Q: The target is a WXG100 family type VII secretion protein from Mycobacteroides, or possibly one domain of it: MAERSYDLDAMQEHIDFLTKQIESLTDQAKNVERTAEGVLSQYEGQGAEKFMEASAEWRTKFAQHLESLGALRDRIKITHGNYLDARTKNREMFPGA

The starting binder is a nanobody, numbered sequentially rather than by an antibody scheme: QVQLQESGGGLVQAGGSLRLSCAVSGSGIDILVADWYRQAPGKQRELVASLLSPDKAFYADSVKGRFTITRDNAKNTVYLQMNSLKPEDTAVYYCHAIIFDRGRGPSVSQYWGQGTQVTVSS

Computed backbone of the complex, before any changes:
Amino acid sequence: MAERSYDLDAMQEHIDFLTKQIESLTDQAKNVERTAEGVLSQYEGQGAEKFMEASAEWRTKFAQHLESLGALRDRIKITHGNYLDARTKNREMFPGA
Amino acid sequence: QVQLQESGGGLVQAGGSLRLSCAVSGSGIDILVADWYRQAPGKQRELVASLLSPDKAFYADSVKGRFTITRDNAKNTVYLQMNSLKPEDTAVYYCHAIIFDRGRGPSVSQYWGQGTQVTVSS
């Protein structure tokens, strides 16, 4: 459907945007982890285990969200690539088993 | 595909030491977060140690002072050094990591190892 509108440039822009967002959010997550370090060190001997468990749960959910963004980007890339005849698939794509 | 492989478990006497390793396979990856969990028979899996940055780690109270989590970025391997082991440390230990894959489609995913058994006899 999208290629019928000839929006290949728009598809490429969305791919680039999602790629940049994944990278930016990954970098921000690294900064959030450093902040969490500081908070966790203040919990010595008291609620630290509960806080550590909640922090781990947050990290898991955040990783799931980033994974979903990557899947969306990959769906758009497949559609875009189907319309690019100049780039016959010669790279190893590694679809999830 | 990224995989985590634990090794280093086994049978050890109380007071002894073991070093667990978790090798992360794959090229072009960054380990963002590395954790060790354990699960004793009949109990829920619990977080044992978390490596939040190269020089900052967090530990459950039950293992603090005895266990040390580290990593070697050149080998993409995470370690858990376990000293002064007690029978209550007997469990299956699982490596967990959140990994950024820098490949052609940058992505973040989480991964679990298969687990390695640690048995501490009294």
């Amino acid at each position: 459907m999208a290629e019928r509108s000839y929006d290949l440039d728009a598809m490429q822009e969305h791919i680039d945007f999602l790629t940049k967002q994944i990278e930016s959010l990954t970098d921000q997550a690294k900064n959030v982890e450093r902040t969490a370090e500081g908070v966790l060190s203040q919990y010595e001997g008291q609620g630290a285990e509960k806080f550590m468990e909640a922090s781990a749960e947050w990290r898991t959910k955040f990783a799931q969200h980033l994974e979903s963004l990557g899947a969306l980007r990959d769906r758009i890339k497949i559609t875009h690539g189907n319309y690019l005849d100049a780039r016959t698939k010669n790279r190893e794509m590694f679809p999830g088993a | 595909q990224v995989q985590l492989q634990e090794s280093g478990g086994g049978l050890v006497q109380a007071g002894g030491s073991l070093r667990l390793s978790c090798a992360v396979s794959g090229s072009g990856i960054d380990i963002l977060v590395a954790d060790w969990y354990r699960q004793a028979p009949g109990k829920q899996r619990e977080l044992v140690a978390s490596l939040l940055s190269p020089d900052k780690a967090f530990y459950a109270d039950s293992v603090k002072g005895r266990f040390t989590i580290t990593r070697d970025n050149a080998k993409n391997t995470v370690y858990l050094q376990m000293n002064s082991l007690k029978p209550e440390d007997t469990a299956v230990y699982y490596c967990h990591a959140i990994i950024f894959d820098r490949g052609r489609g940058p992505s973040v995913s989480q991964y679990w190892g298969q687990g390695t058994q640690v048995t501490v006899s009294s």

Where does it sit?

A: On a mostly helical surface of the target, running from Thr19 past Glu37 and Met52 to Asp74. All three binder CDRs touch it, with some help from the framework. The structures and binding effects described here are plausible, but they are computed, not measured.

Q: The first round is P54E, in CDR2. Is it affinity-enhancing, affinity-reducing or neutral?

A: Strongly affinity-enhancing, by prediction, so it becomes the working design. Neither proline nor glutamate holds a steady target contact here. Binder Ser107 gains a hydrogen bond to target Arg73, but nothing local explains so large an effect.

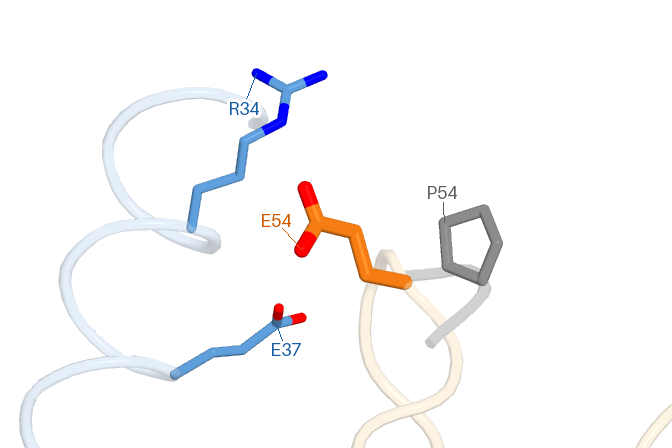
P54E near target Arg34 and Glu37, with the old side chain gray, the new one orange and target residues blue. Only one of the repeated predictions is pictured each time, with dashes for its possible hydrogen bonds; some don't hold up in repeat predictions, and the text doesn't count them.

Q: Does V108N, in CDR3, bind more tightly or more loosely than the working design?

A: Far more loosely, as modelled, and it is dropped. Valine packs against target Thr26 and Leu66, whereas the asparagine variant finds no reliable placement. A polar amide probably suits this nonpolar contact poorly.

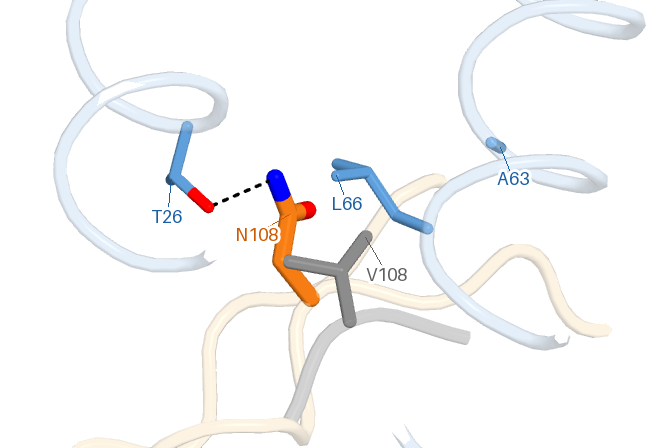
V108N with target Thr26, Ala63 and Leu66.

Q: Would you expect D35I, in CDR1, to help engage the target?

A: No, it is predicted to hinder engagement severely, so aspartate stays. Asp35 forms a salt bridge with target Arg59. Isoleucine cannot pair with that charge, which may be why the variant has no dependable docking position.

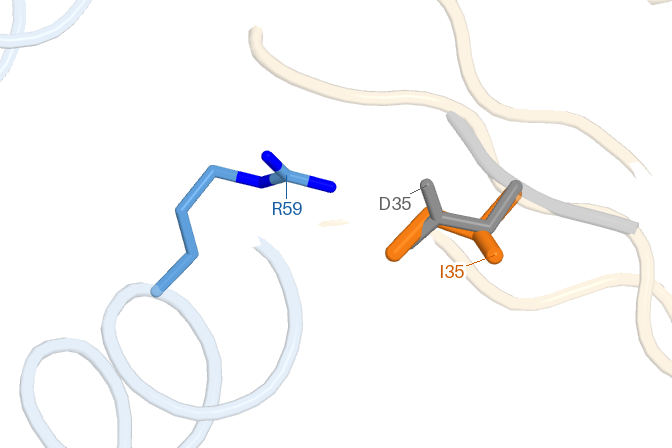
D35I laid onto the earlier design's pose, with target Arg59.

Q: How would you classify G105D, in CDR3?

A: Neutral in the prediction, and not kept. Glycine only grazes target Arg73. Aspartate packs and forms a salt bridge with target Lys77 but sits near the negative Asp74, and binder Ser107 loses its hydrogen bond. Gains and costs may cancel.

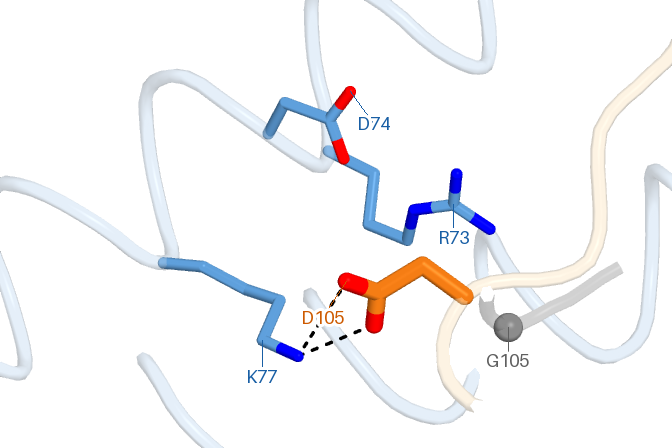
G105D with target Arg73, Asp74 and Lys77.

Q: Is binding tighter or looser with S53D, in CDR2?

A: The prediction is looser, so serine remains. Its hydrogen bond to target Glu37 gives way to two neighbouring negative charges, which probably repel.

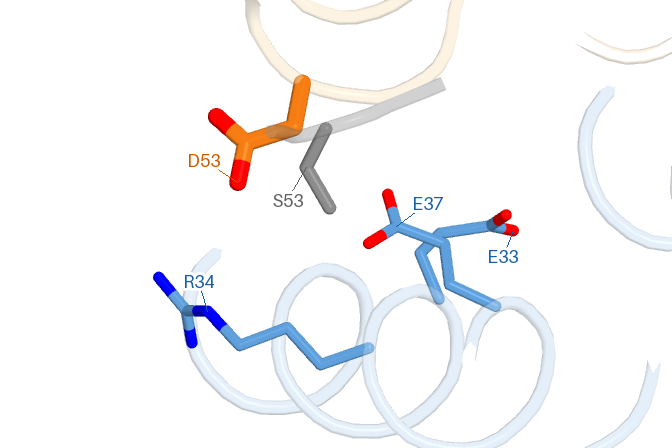
S53D with target Glu33, Arg34 and Glu37.

Q: Should V33P in CDR1, together with S107R in CDR3, help?

A: Yes, the pair is expected to help, and both are carried forward. Valine packs on target Arg59, while proline also reaches Glu33. Arg107 trades serine's hydrogen bond to target Arg73 for a salt bridge with Asp74, though it lies near Arg73's like charge. Binder Leu47 adds packing on target Glu53. Neither substitution can be credited alone.

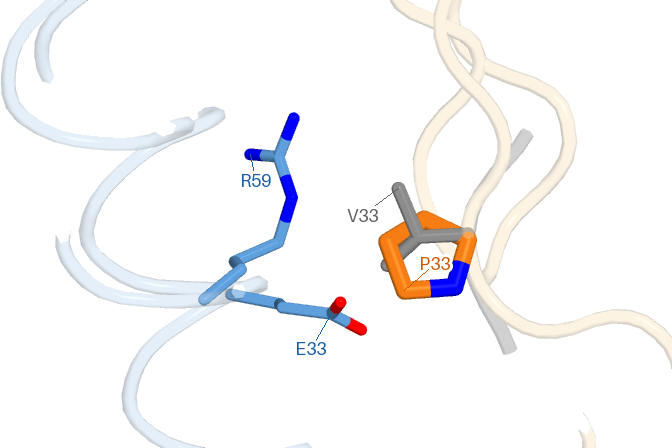
V33P with target Glu33 and Arg59.

Q: Which class does K56G, in CDR2, fall into?

A: Affinity-enhancing, as computed, and it joins the working design. Lysine packs against target Glu37, which glycine scarcely reaches. Losing contact does not explain a gain, though glycine might let the loop bend more comfortably.

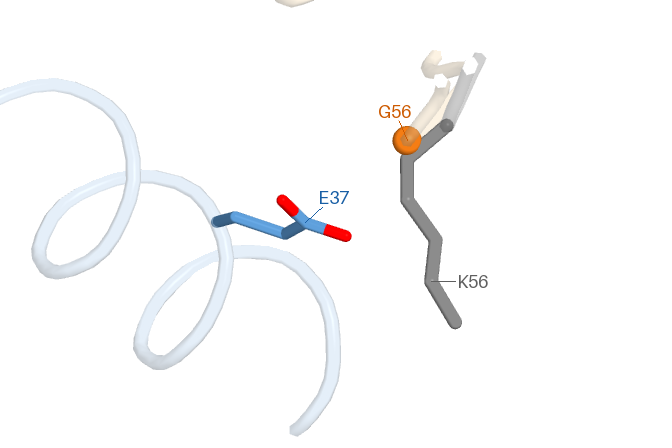
K56G with target Glu37.

Q: Does L32R, in CDR1, tighten or loosen binding?

A: It is predicted to loosen it greatly and is discarded. Leucine brushes target Thr26 and Lys30, and arginine makes no lasting contact. Such light contacts hardly account for the size of the loss.

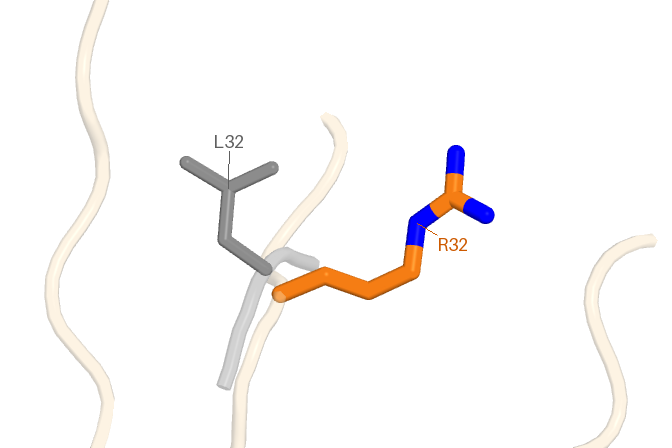
L32R, with the old binder laid onto the new pose and no target residue near enough to draw.

Q: Would S50A with S53R, both in CDR2, aid engagement?

A: No, they are expected to hinder it badly, and both serines stay. Ala50 loses the hydrogen bond to target Arg59 and only skims that residue and Met52. Ser53, by now hydrogen-bonded to target Glu33, becomes an arginine that pairs with Glu37 but approaches the positive Arg34. Binder Phe58 also stops packing on Glu37. The lost hydrogen bonds may outweigh the new salt bridge, but the blame cannot be divided.

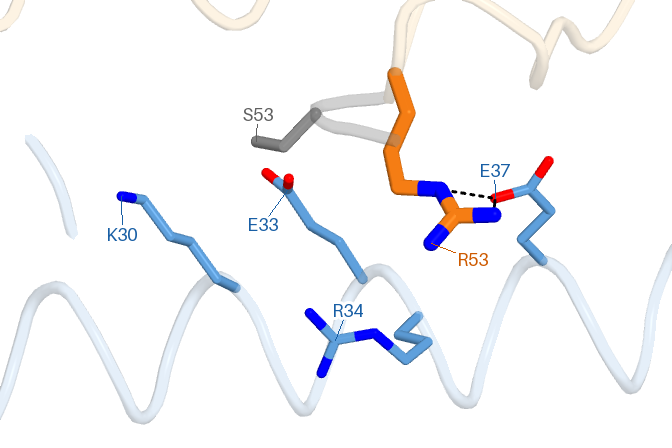
S53R with target Lys30, Glu33, Arg34 and Glu37.

Q: Is F58R, in CDR2, enhancing, reducing or neutral?

A: Computed to be neutral, so the working design stands. Phenylalanine packs on target Glu37, Leu40 and Met52. Arginine keeps the last two, presumably through its hydrocarbon stem, suggesting that a ring is not essential.

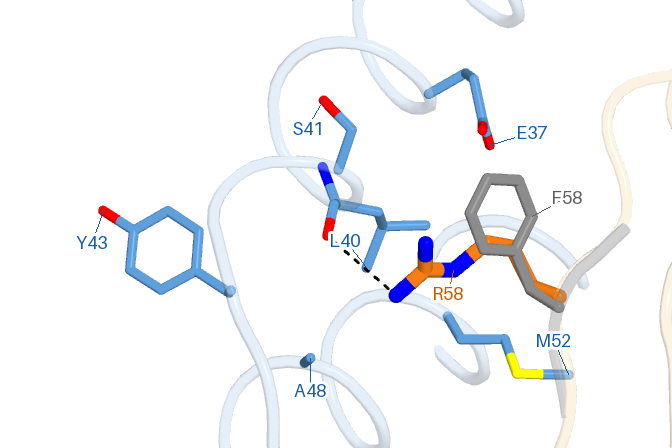
F58R with target Glu37, Leu40 and Met52.

Q: Does D35T hold the target more tightly or more loosely?

A: Much more loosely, by prediction, and it is set aside. The salt bridge to target Arg59 disappears and no convincing pose emerges. Polar threonine fares like isoleucine, which points to a need for the negative charge.

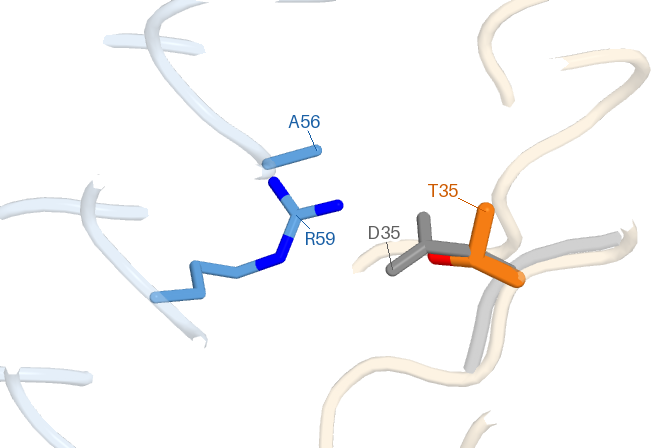
D35T laid onto the earlier design's pose, with target Ala56 and Arg59.

Q: Would you expect L32W with S53K to help?

A: No, the pair is predicted to hinder engagement and is not adopted. Tryptophan packs on target Ala29, Lys30 and Glu33, making more contact than leucine, and binder Glu54 and Asp55 gain backbone hydrogen bonds with target Glu37. But Lys53 gives up serine's hydrogen bonds to Glu33 for glancing contacts. That may be the cost, although neither substitution is isolated.

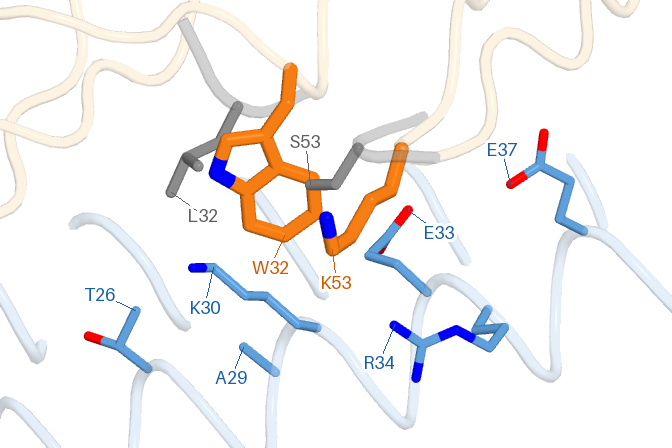
L32W and S53K with target Ala29, Lys30, Glu33 and Glu37.

Q: How do you classify R107S with V108I?

A: Affinity-reducing, as modelled, so neither is kept. Isoleucine retains valine's packing on target Ala63 and Leu66 and adds Thr26, while binder Ser109 gains contact with target Glu67. Ser107 loses the Asp74 salt bridge and only grazes Arg73. That loss is a plausible cause, but isoleucine's bulk could also matter.

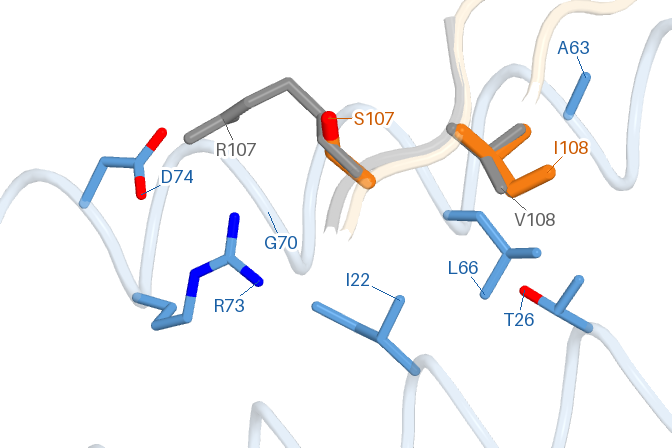
R107S and V108I with target Thr26, Ala63, Leu66, Arg73 and Asp74.

Q: Is F58L a tighter or a looser binder?

A: Tighter, in the prediction, and it becomes the working design. Leucine covers the same target residues as phenylalanine: Glu37, Leu40 and Met52. Binder Leu52 now packs on target Glu33, and binder Ser53 on target Lys30, so the smaller side chain may let CDR2 settle closer.

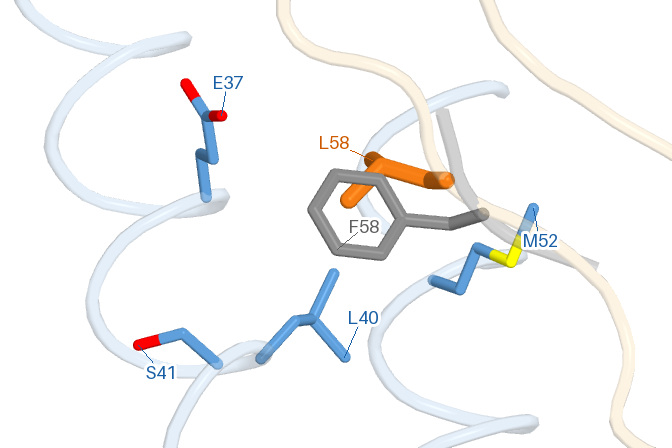
F58L with target Glu37, Leu40 and Met52.

Q: Should E54P with L58F, restoring both starting residues, help engagement?

A: No, it is expected to hinder it, so Glu54 and Leu58 remain. In the working design Glu54 has a salt bridge to target Arg34, which proline cannot make, and Phe58 misses target Met52. Binder Leu52 and Ser53 shift from target Glu33 and Lys30 toward Ala36 and Glu37. The result agrees with the earlier single substitutions at both positions.

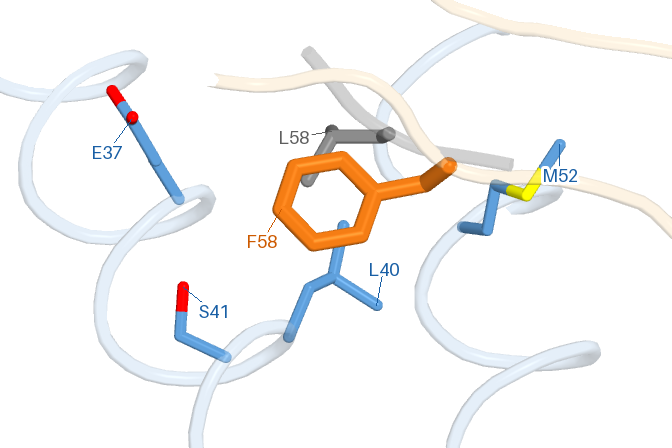
L58F with target Glu37, Leu40 and Met52.

Q: Is R104L, in CDR3, enhancing, reducing or neutral?

A: Predicted neutral, and not carried forward. Arginine skims target Arg73, and leucine skims Lys77. Binder Leu52 gains packing on target Arg59 without evident benefit. Position 104 seems peripheral.

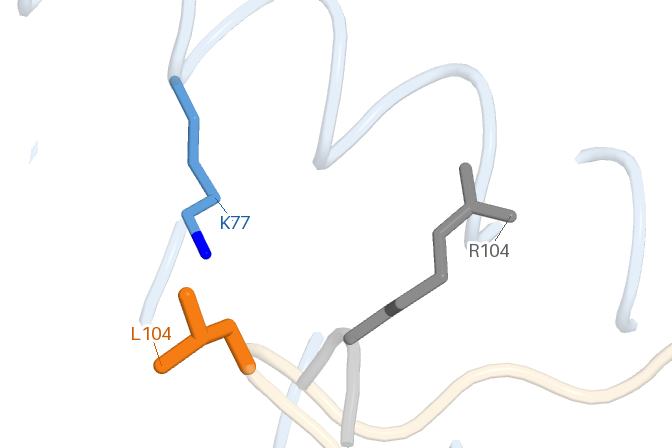
R104L with target Lys77.

Q: Which design comes out best?

A: The one carrying V33P, P54E, K56G, F58L and S107R. It has a confidently modelled interface and is predicted to bind far better than the start.

Its sequence is: QVQLQESGGGLVQAGGSLRLSCAVSGSGIDILPADWYRQAPGKQRELVASLLSEDGALYADSVKGRFTITRDNAKNTVYLQMNSLKPEDTAVYYCHAIIFDRGRGPRVSQYWGQGTQVTVSS

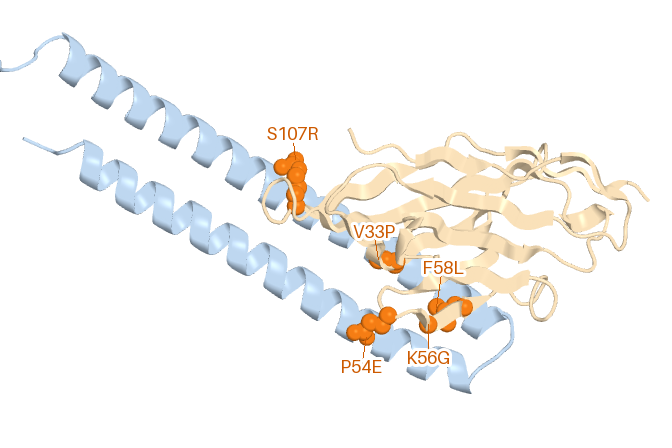
The final complex, with the target pale blue, the binder pale orange and side chains that differ from the start as orange spheres.

Q: What does this target want from a binder?

A: The predictions favor an aspartate at binder position 35 facing target Arg59, with Ser50 hydrogen-bonding and Pro33 and Ile98 packing alongside. They favor Glu54 opposite target Arg34 and Arg107 opposite Asp74, though Arg107 is never tested alone. Nonpolar contacts suit modest side chains: Val108 on target Ala63 and Leu66, and Leu58 on Leu40 and Met52. Binder Phe100 and Pro106 also pack on the target's first helix, but are never varied. CDR2 does best with a small hydrogen-bonding serine at 53 and glycine at 56.

The predictions argue against removing the charge at 35, or placing asparagine at 108, arginine at 32 or aspartate at 53. Positive residues at 53 also fare poorly, though only tried in pairs. The substitutions at 104 and 105 make little difference, and an added salt bridge or more packing does not by itself improve predicted binding.